A review of minibinder variants against a bacterial cytoplasmic protein

An aspartate in a loop, directly after a glycine and an isoleucine, was the most distinctive residue of the site on this bacterial cytoplasmic protein, placing a negative charge beside a nonpolar patch. The binder was a helical miniprotein of 65 residues. All structures and binding effects here were predicted by computation, not measured in a laboratory.

Target sequence: MKFTEEFLRKAHKHSIFHHSEIMDSELCCCFYCQTNFDPEKILDWCDEEDPRGKTALCPNCGIDSVIGSKSGYPITAKDFIEEMYRFWFN

Starting binder: MLEEFLRIAQIYRDPKVNVDRYLAEGRSGAEDEEEALRGSIRRFVAFARRKGFNDIADALEALLN

Folding the sequences together gives this model.
């Protein structure tokens, strides 16, 4: 494990209630299907009335596991994405 | 679209991601992961209902007790 469990838990907080952060991002990842994509590809959102902001659904797999580059997490690093997948879904 | 929602439902029913797995394993500090997973399931229930897939939404909602 290259990343601590605390690091992976904190990163998850940037996958929910994050519409403004996503829209400020140049690139996104999905840590379920392990893809990168432009934020413009996002079609569906949840939590549409939550005052904290909307939560993106991945345009590939539909899972609410999208993190934007504006978060500062290493969303293009394959080991980060793989460890996020493993921690949350394996 | 239906196949996609059925696939998602199976993800959350998987013992590796099922909320009950964290409780059964007795891991200290797993409450944050459990709450995050419950949040994800609630989002998919709401989304499935919005798209008219109420049987799938019911199956996902049952995971929350």

In the starting model, the binder's first helix lay against target Y32, G62, I63, F89 and N90. Its second helix ran from target R9 and W88, past that aspartate, D64, to an acidic loop spanning D44 to E48. Each round was built on and compared with the reference, the best design up to that point.

In round 1 the binder was changed by R50I, and predicted binding was impaired. On the second helix, R50 had made a salt bridge with target E48 and a hydrogen bond to the backbone of W45. Isoleucine could provide neither and only grazed target D44, which probably explained the decline.

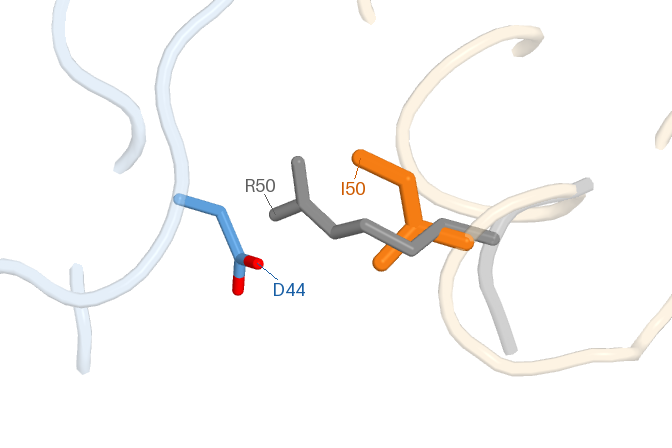
R50I near target D44, with the old binder laid onto the new pose, the old side chain gray, the new one orange and the target blue. These views use one predicted model apiece and draw its polar contacts as dashes; only those that persist from model to model count as bonds in the text.

Adding K51R in round 2 was expected to make binding weaker. The lysine, also on the second helix, had only brushed target D44, and arginine found no lasting partner. The binder shifted, gaining a salt bridge from its R50 to target D44 but losing contacts that included its I11 against target I63. Keeping the charge did not preserve the pose.

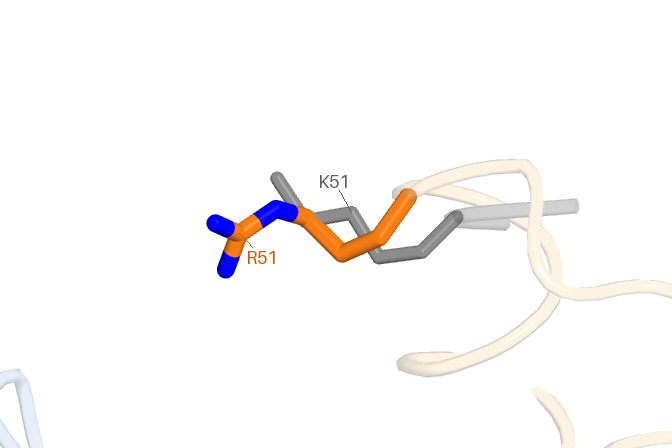
K51R, with the old binder laid onto the new pose and no target residue near enough to draw.

Round 3 paired A36L with F47I, and I judged the pair a heavy loser for predicted binding. Both sat on the second helix, where A36 had rested against target H12 and W88, and F47 against target D44, C46 and L57. The variant could not be placed reliably, and this round could not divide the blame.

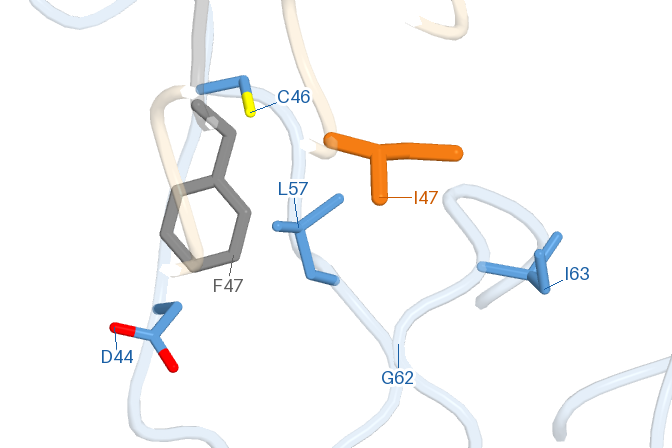
F47I laid onto the earlier pose, with target D44, C46, L57, G62 and I63.

Round 4 combined I8A and F47V, and the predicted direction for binding was steeply downward. Binder I8 had covered target G62 and I63 from the first helix, while F47 had lain across target D44, C46 and L57. No dependable pose emerged. Shrinking both side chains may have removed too much nonpolar surface, though neither mutation was isolated.

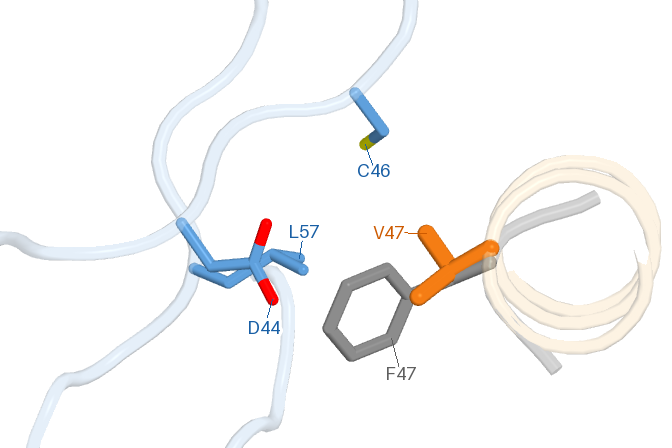
F47V with target D44, C46 and L57.

The round 5 mutant, K16H, was classified as strongly reducing computed affinity. The lysine had reached from the first helix to N90, the target's terminal residue, whereas the histidine variant had no trustworthy placement. A long, positive side chain may have suited the chain end, but so modest a contact did not explain the size of the loss.

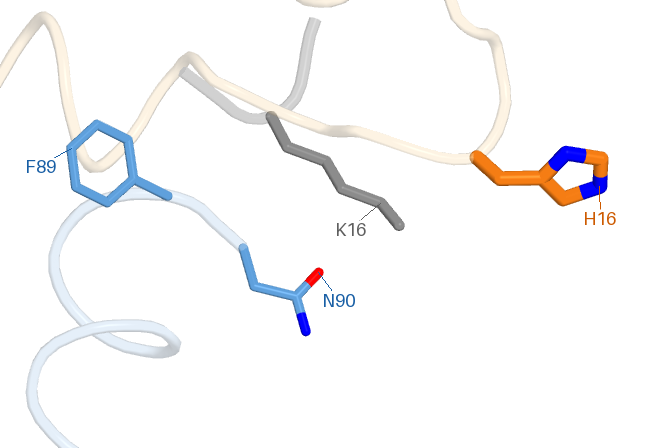
K16H laid onto the earlier pose, with target F89 and N90.

Round 6 changed the binder by I8Y, and a large impairment of modelled binding followed. Tyrosine kept the isoleucine's contact with target I63 but lost G62. Binder V17 also left target F89, and binder F47 left target C46, suggesting that the bulky ring disturbed the seating of both helices.

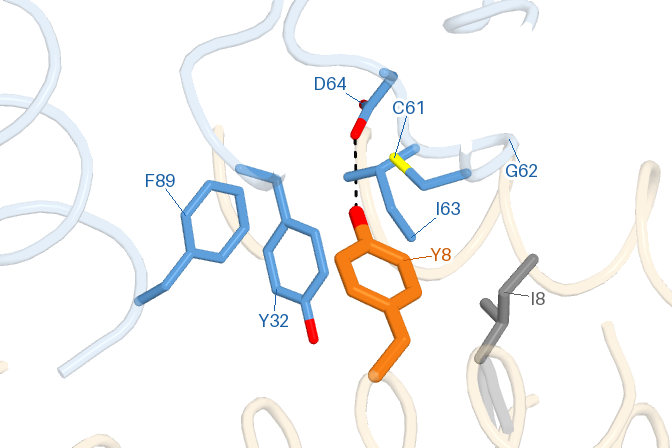
I8Y with target Y32, C61, G62, I63, D64 and F89.

Adding E4F in round 7 was predicted to make binding tighter. The glutamate, early in the first helix, had no stable partner, while phenylalanine settled on target G62. Glycine leaves its backbone exposed, which plausibly gave the ring a flat surface to cover. Binder I11 and Y12 gained target F89 and binder F44 gained target D64, although binder I8 and V17 lost their packing. This variant replaced the starting design as the reference.

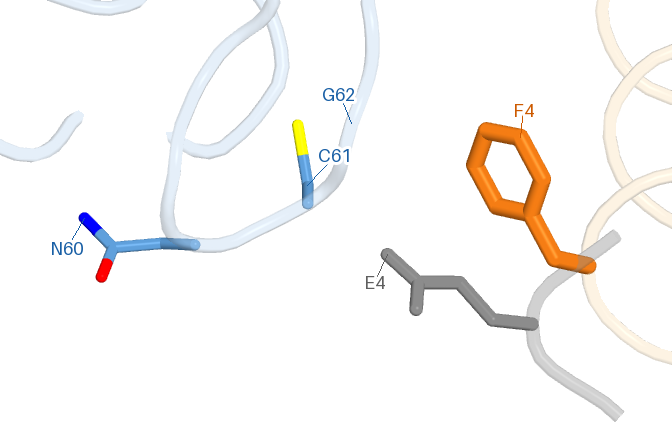
E4F with target N60, C61 and G62.

I called E33Q, in round 8, a winner for predicted binding. On the second helix, E33 had formed a salt bridge with target R9 and leaned on F87 and W88. Glutamine kept the aromatic contacts and gave up the salt bridge. A neutral amide is cheaper to shield from water than a carboxylate, which may have outweighed that loss. E33Q joined E4F in the reference.

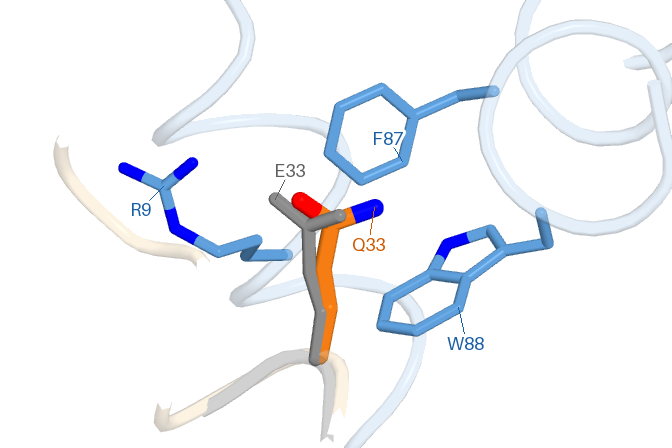
E33Q with target R9, F87 and W88.

For D32N in round 9, computed binding moved sharply downward. The aspartate, on the second helix, had made only glancing contact with target R9. Asparagine held no steady contact, and the binder changed position. The negative charge may have helped to orient the helix, particularly with its neighbor already neutral, but the contacts alone did not account for so large an effect.

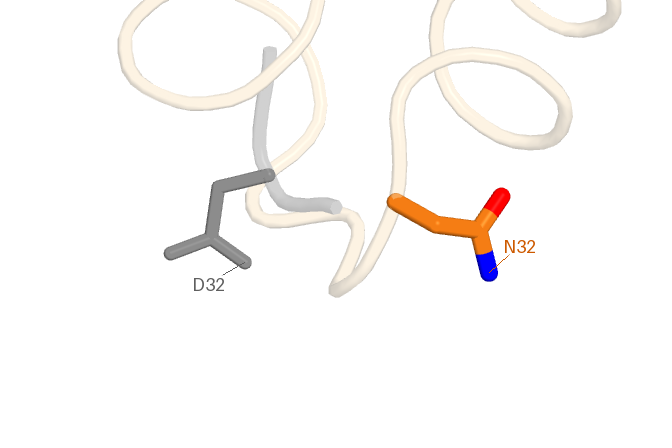
D32N, with the old binder laid onto the new pose and no target residue within drawing range.

Round 10's mutant, S40H, fell in the class of severe predicted affinity losses. From the middle of the second helix, serine had hydrogen bonded to target D64, and with histidine the binding mode became uncertain. The ring was probably too large for a space that suited a small hydroxyl.

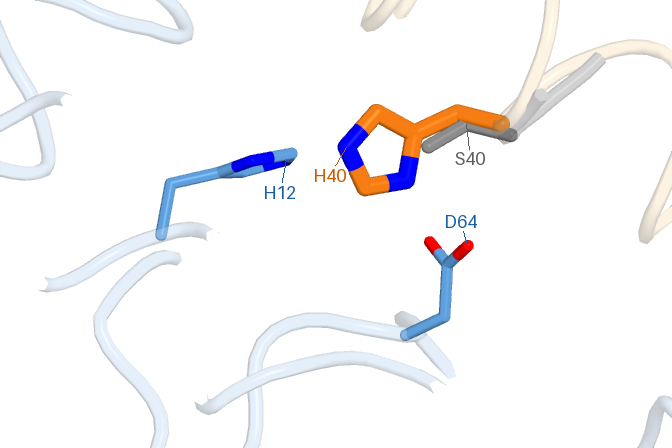
S40H with target H12 and D64.

In round 11 the binder received R7A, with essentially no net effect on predicted binding. The arginine, on the first helix, had skimmed target Y32 and C61, and alanine made no persistent contact. Those light touches apparently contributed little. The mutation was not carried forward.

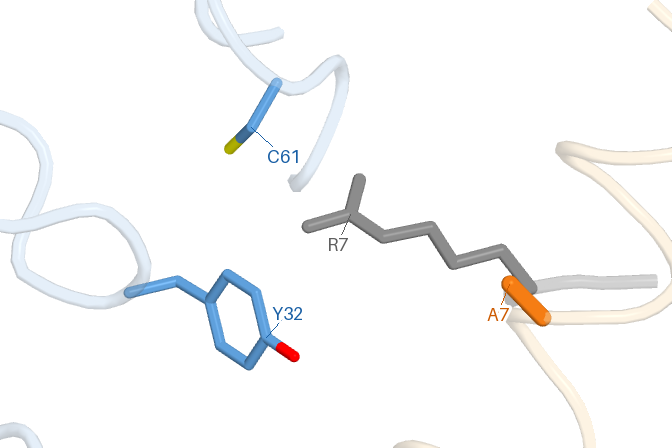
R7A with target Y32 and C61.

With Y22K added in round 12, binding was expected to weaken. The tyrosine, late in the first helix, had no regular target contact, whereas lysine hydrogen bonded to the backbone of target N90. Other contacts appeared, including a salt bridge from binder D32 to target R9. However, binder F4 came off target G62, and binder Y12 lost target F89 and its hydrogen bond to D64. Gains at the edge seemed to cost more valuable central contacts.

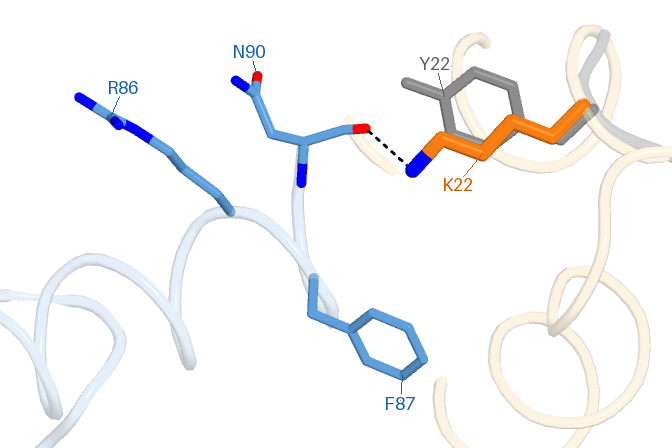
Y22K with target R86, F87 and N90, the old binder laid onto the new pose.

I rated R43M, in round 13, a loser by a wide margin for modelled binding. From the second helix, R43 had formed salt bridges with target D47 and D64 while lying against C46 and T55. The methionine variant yielded no credible pose. It retained a flexible chain but no charge, and so presumably left both aspartates without their positive partner.

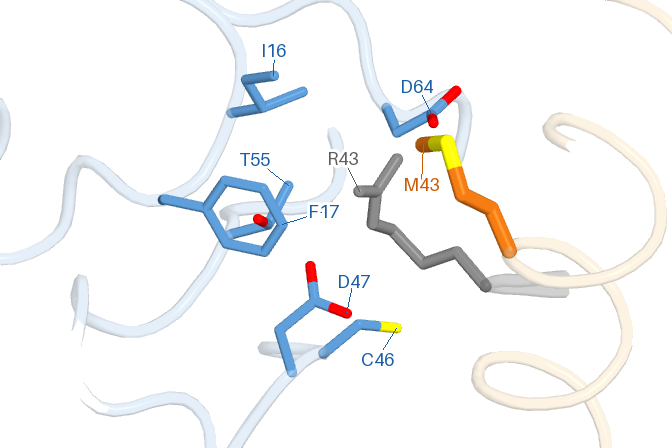
R43M laid onto the earlier pose, with target I16, F17, C46, D47, T55 and D64.

Round 14 tested A36L alone, and the direction of predicted binding was downward. Alanine had touched target W88, and leucine touched H12 as well. The added contact did not help, perhaps because the larger side chain crowded a close approach. The loss was milder than in round 3, hinting that F47I had contributed there, although the reference had since changed.

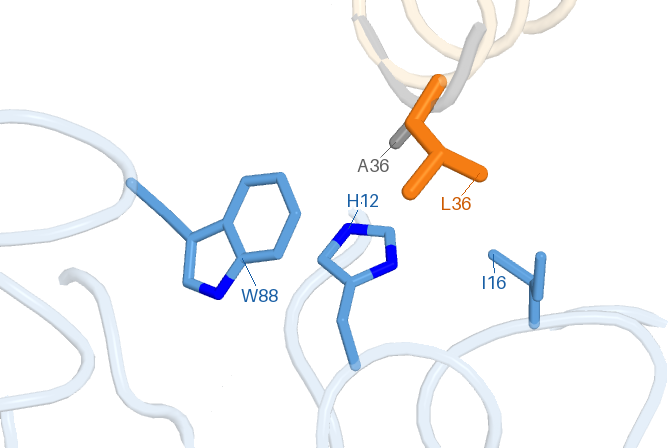
A36L with target H12, I16 and W88.

The round 15 mutant, R7M with R27Y, was classified as affinity-reducing in the prediction. Methionine traded the arginine's faint contacts for packing against target I63. In a binder loop, tyrosine lay against target E5 and F87, replacing R27's salt bridge to E5. Binder R21 and Y22 also gained hydrogen bonds to the target backbone. The lost charge pair may have outweighed these additions, but the two mutations were not separated.

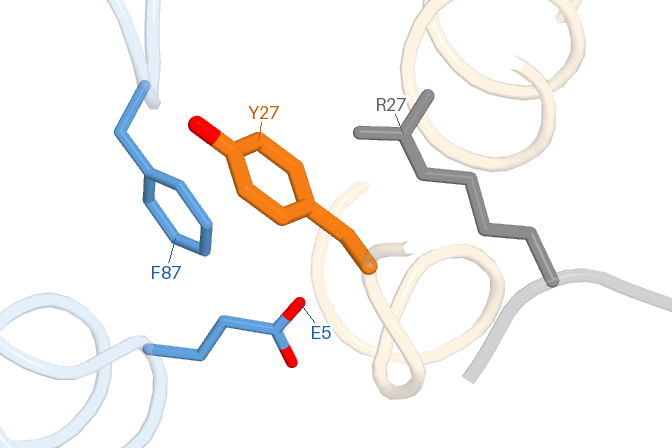
R27Y with target E5 and F87, the old binder laid onto the new pose.

In round 16 the binder was changed by P15A and L60A, and predicted binding was enhanced. The proline, in the first helix, had touched target F89, a contact that alanine did not keep. Position 60, in the third helix, had no steady target contact before or after. Binder F4 gained target C61 and binder I8 regained G62 and I63, while binder Y12 and F44 lost some packing. Removing a helical proline or altering the internal packing may have reseated the first helix, but neither mutation could be credited alone. Both entered the reference.

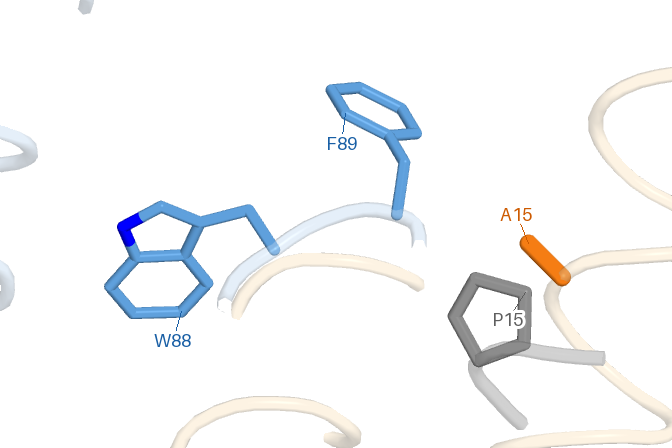
P15A with target W88 and F89.

Adding I11R in round 17 was expected to loosen binding. On the first helix, isoleucine had spanned target Y32 and I63, and arginine kept only Y32. A branched hydrocarbon probably suited this nonpolar patch better than a long, charged side chain.

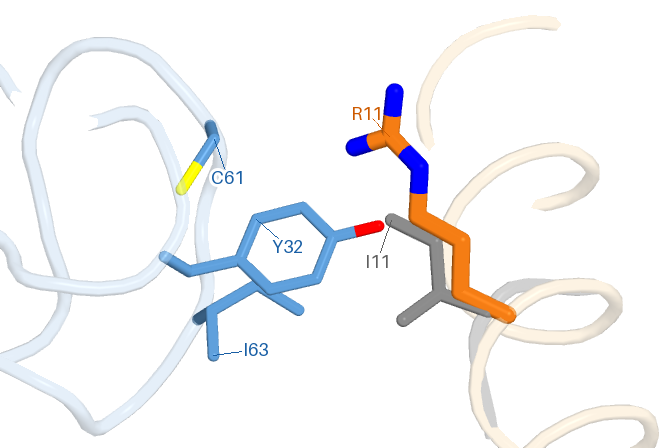
I11R with target Y32, C61 and I63.

Round 18 brought I11P with D32E, which I counted a major loser for predicted binding. Proline kept target Y32 and I63 and added F89, while glutamate moved position 32's salt bridge from target R9 to K13. Binder R27 and S28 gained polar contacts, but binder F4 and I8 left target G62, and binder R42 lost its salt bridge to target D47. Proline may have distorted the first helix, though its share of the loss was unresolved.

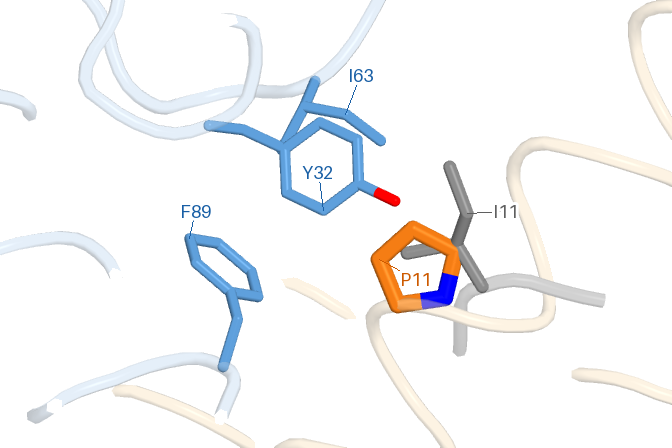
I11P with target Y32, I63 and F89.

The best design overall was the round 16 reference, carrying E4F, P15A, E33Q and L60A. Its predicted binding ranked far above that of the start, and its interface was modelled with confidence.

Final binder: MLEFFLRIAQIYRDAKVNVDRYLAEGRSGAEDQEEALRGSIRRFVAFARRKGFNDIADAAEALLN

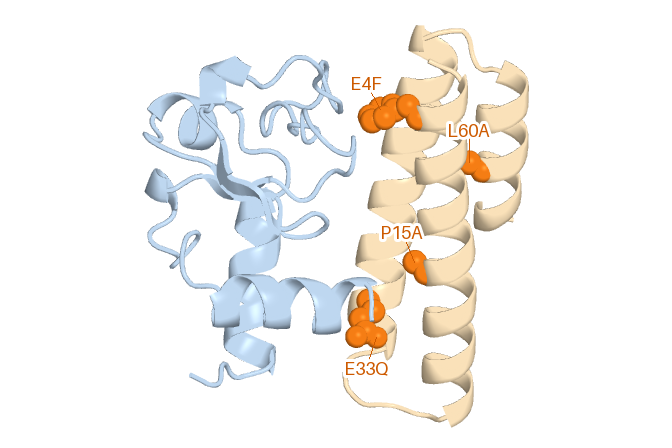
The whole final complex, with the target pale blue, the binder pale orange and the side chains that differ from the start as orange spheres.

On the binder's first helix, the predictions favored a nonpolar face over target Y32 and C61 to I63, with an aromatic ring at position 4, isoleucines at 8 and 11, and Y12 hydrogen bonding to target D64. On the second helix they favored a small hydroxyl at 40 for target D64, arginine at 43 between target D47 and D64, and arginine at 50 for target W45 and E48. Binder R42 and K51 added positive charge along that acidic loop. Phenylalanine at 47 appeared to suit target L57, although it was replaced only in paired mutations. Near target R9 and W88, the preferred binder residues were aspartate at 32, a neutral amide at 33 and a small side chain at 36.

The predictions disfavored extra bulk at binder positions 8, 36 and 40, arginine at 11 or 51, histidine at 16, and removal of the charge at 32, 43 or 50. They also argued against gaining contacts at the target's chain end at the expense of those around its G62 and D64.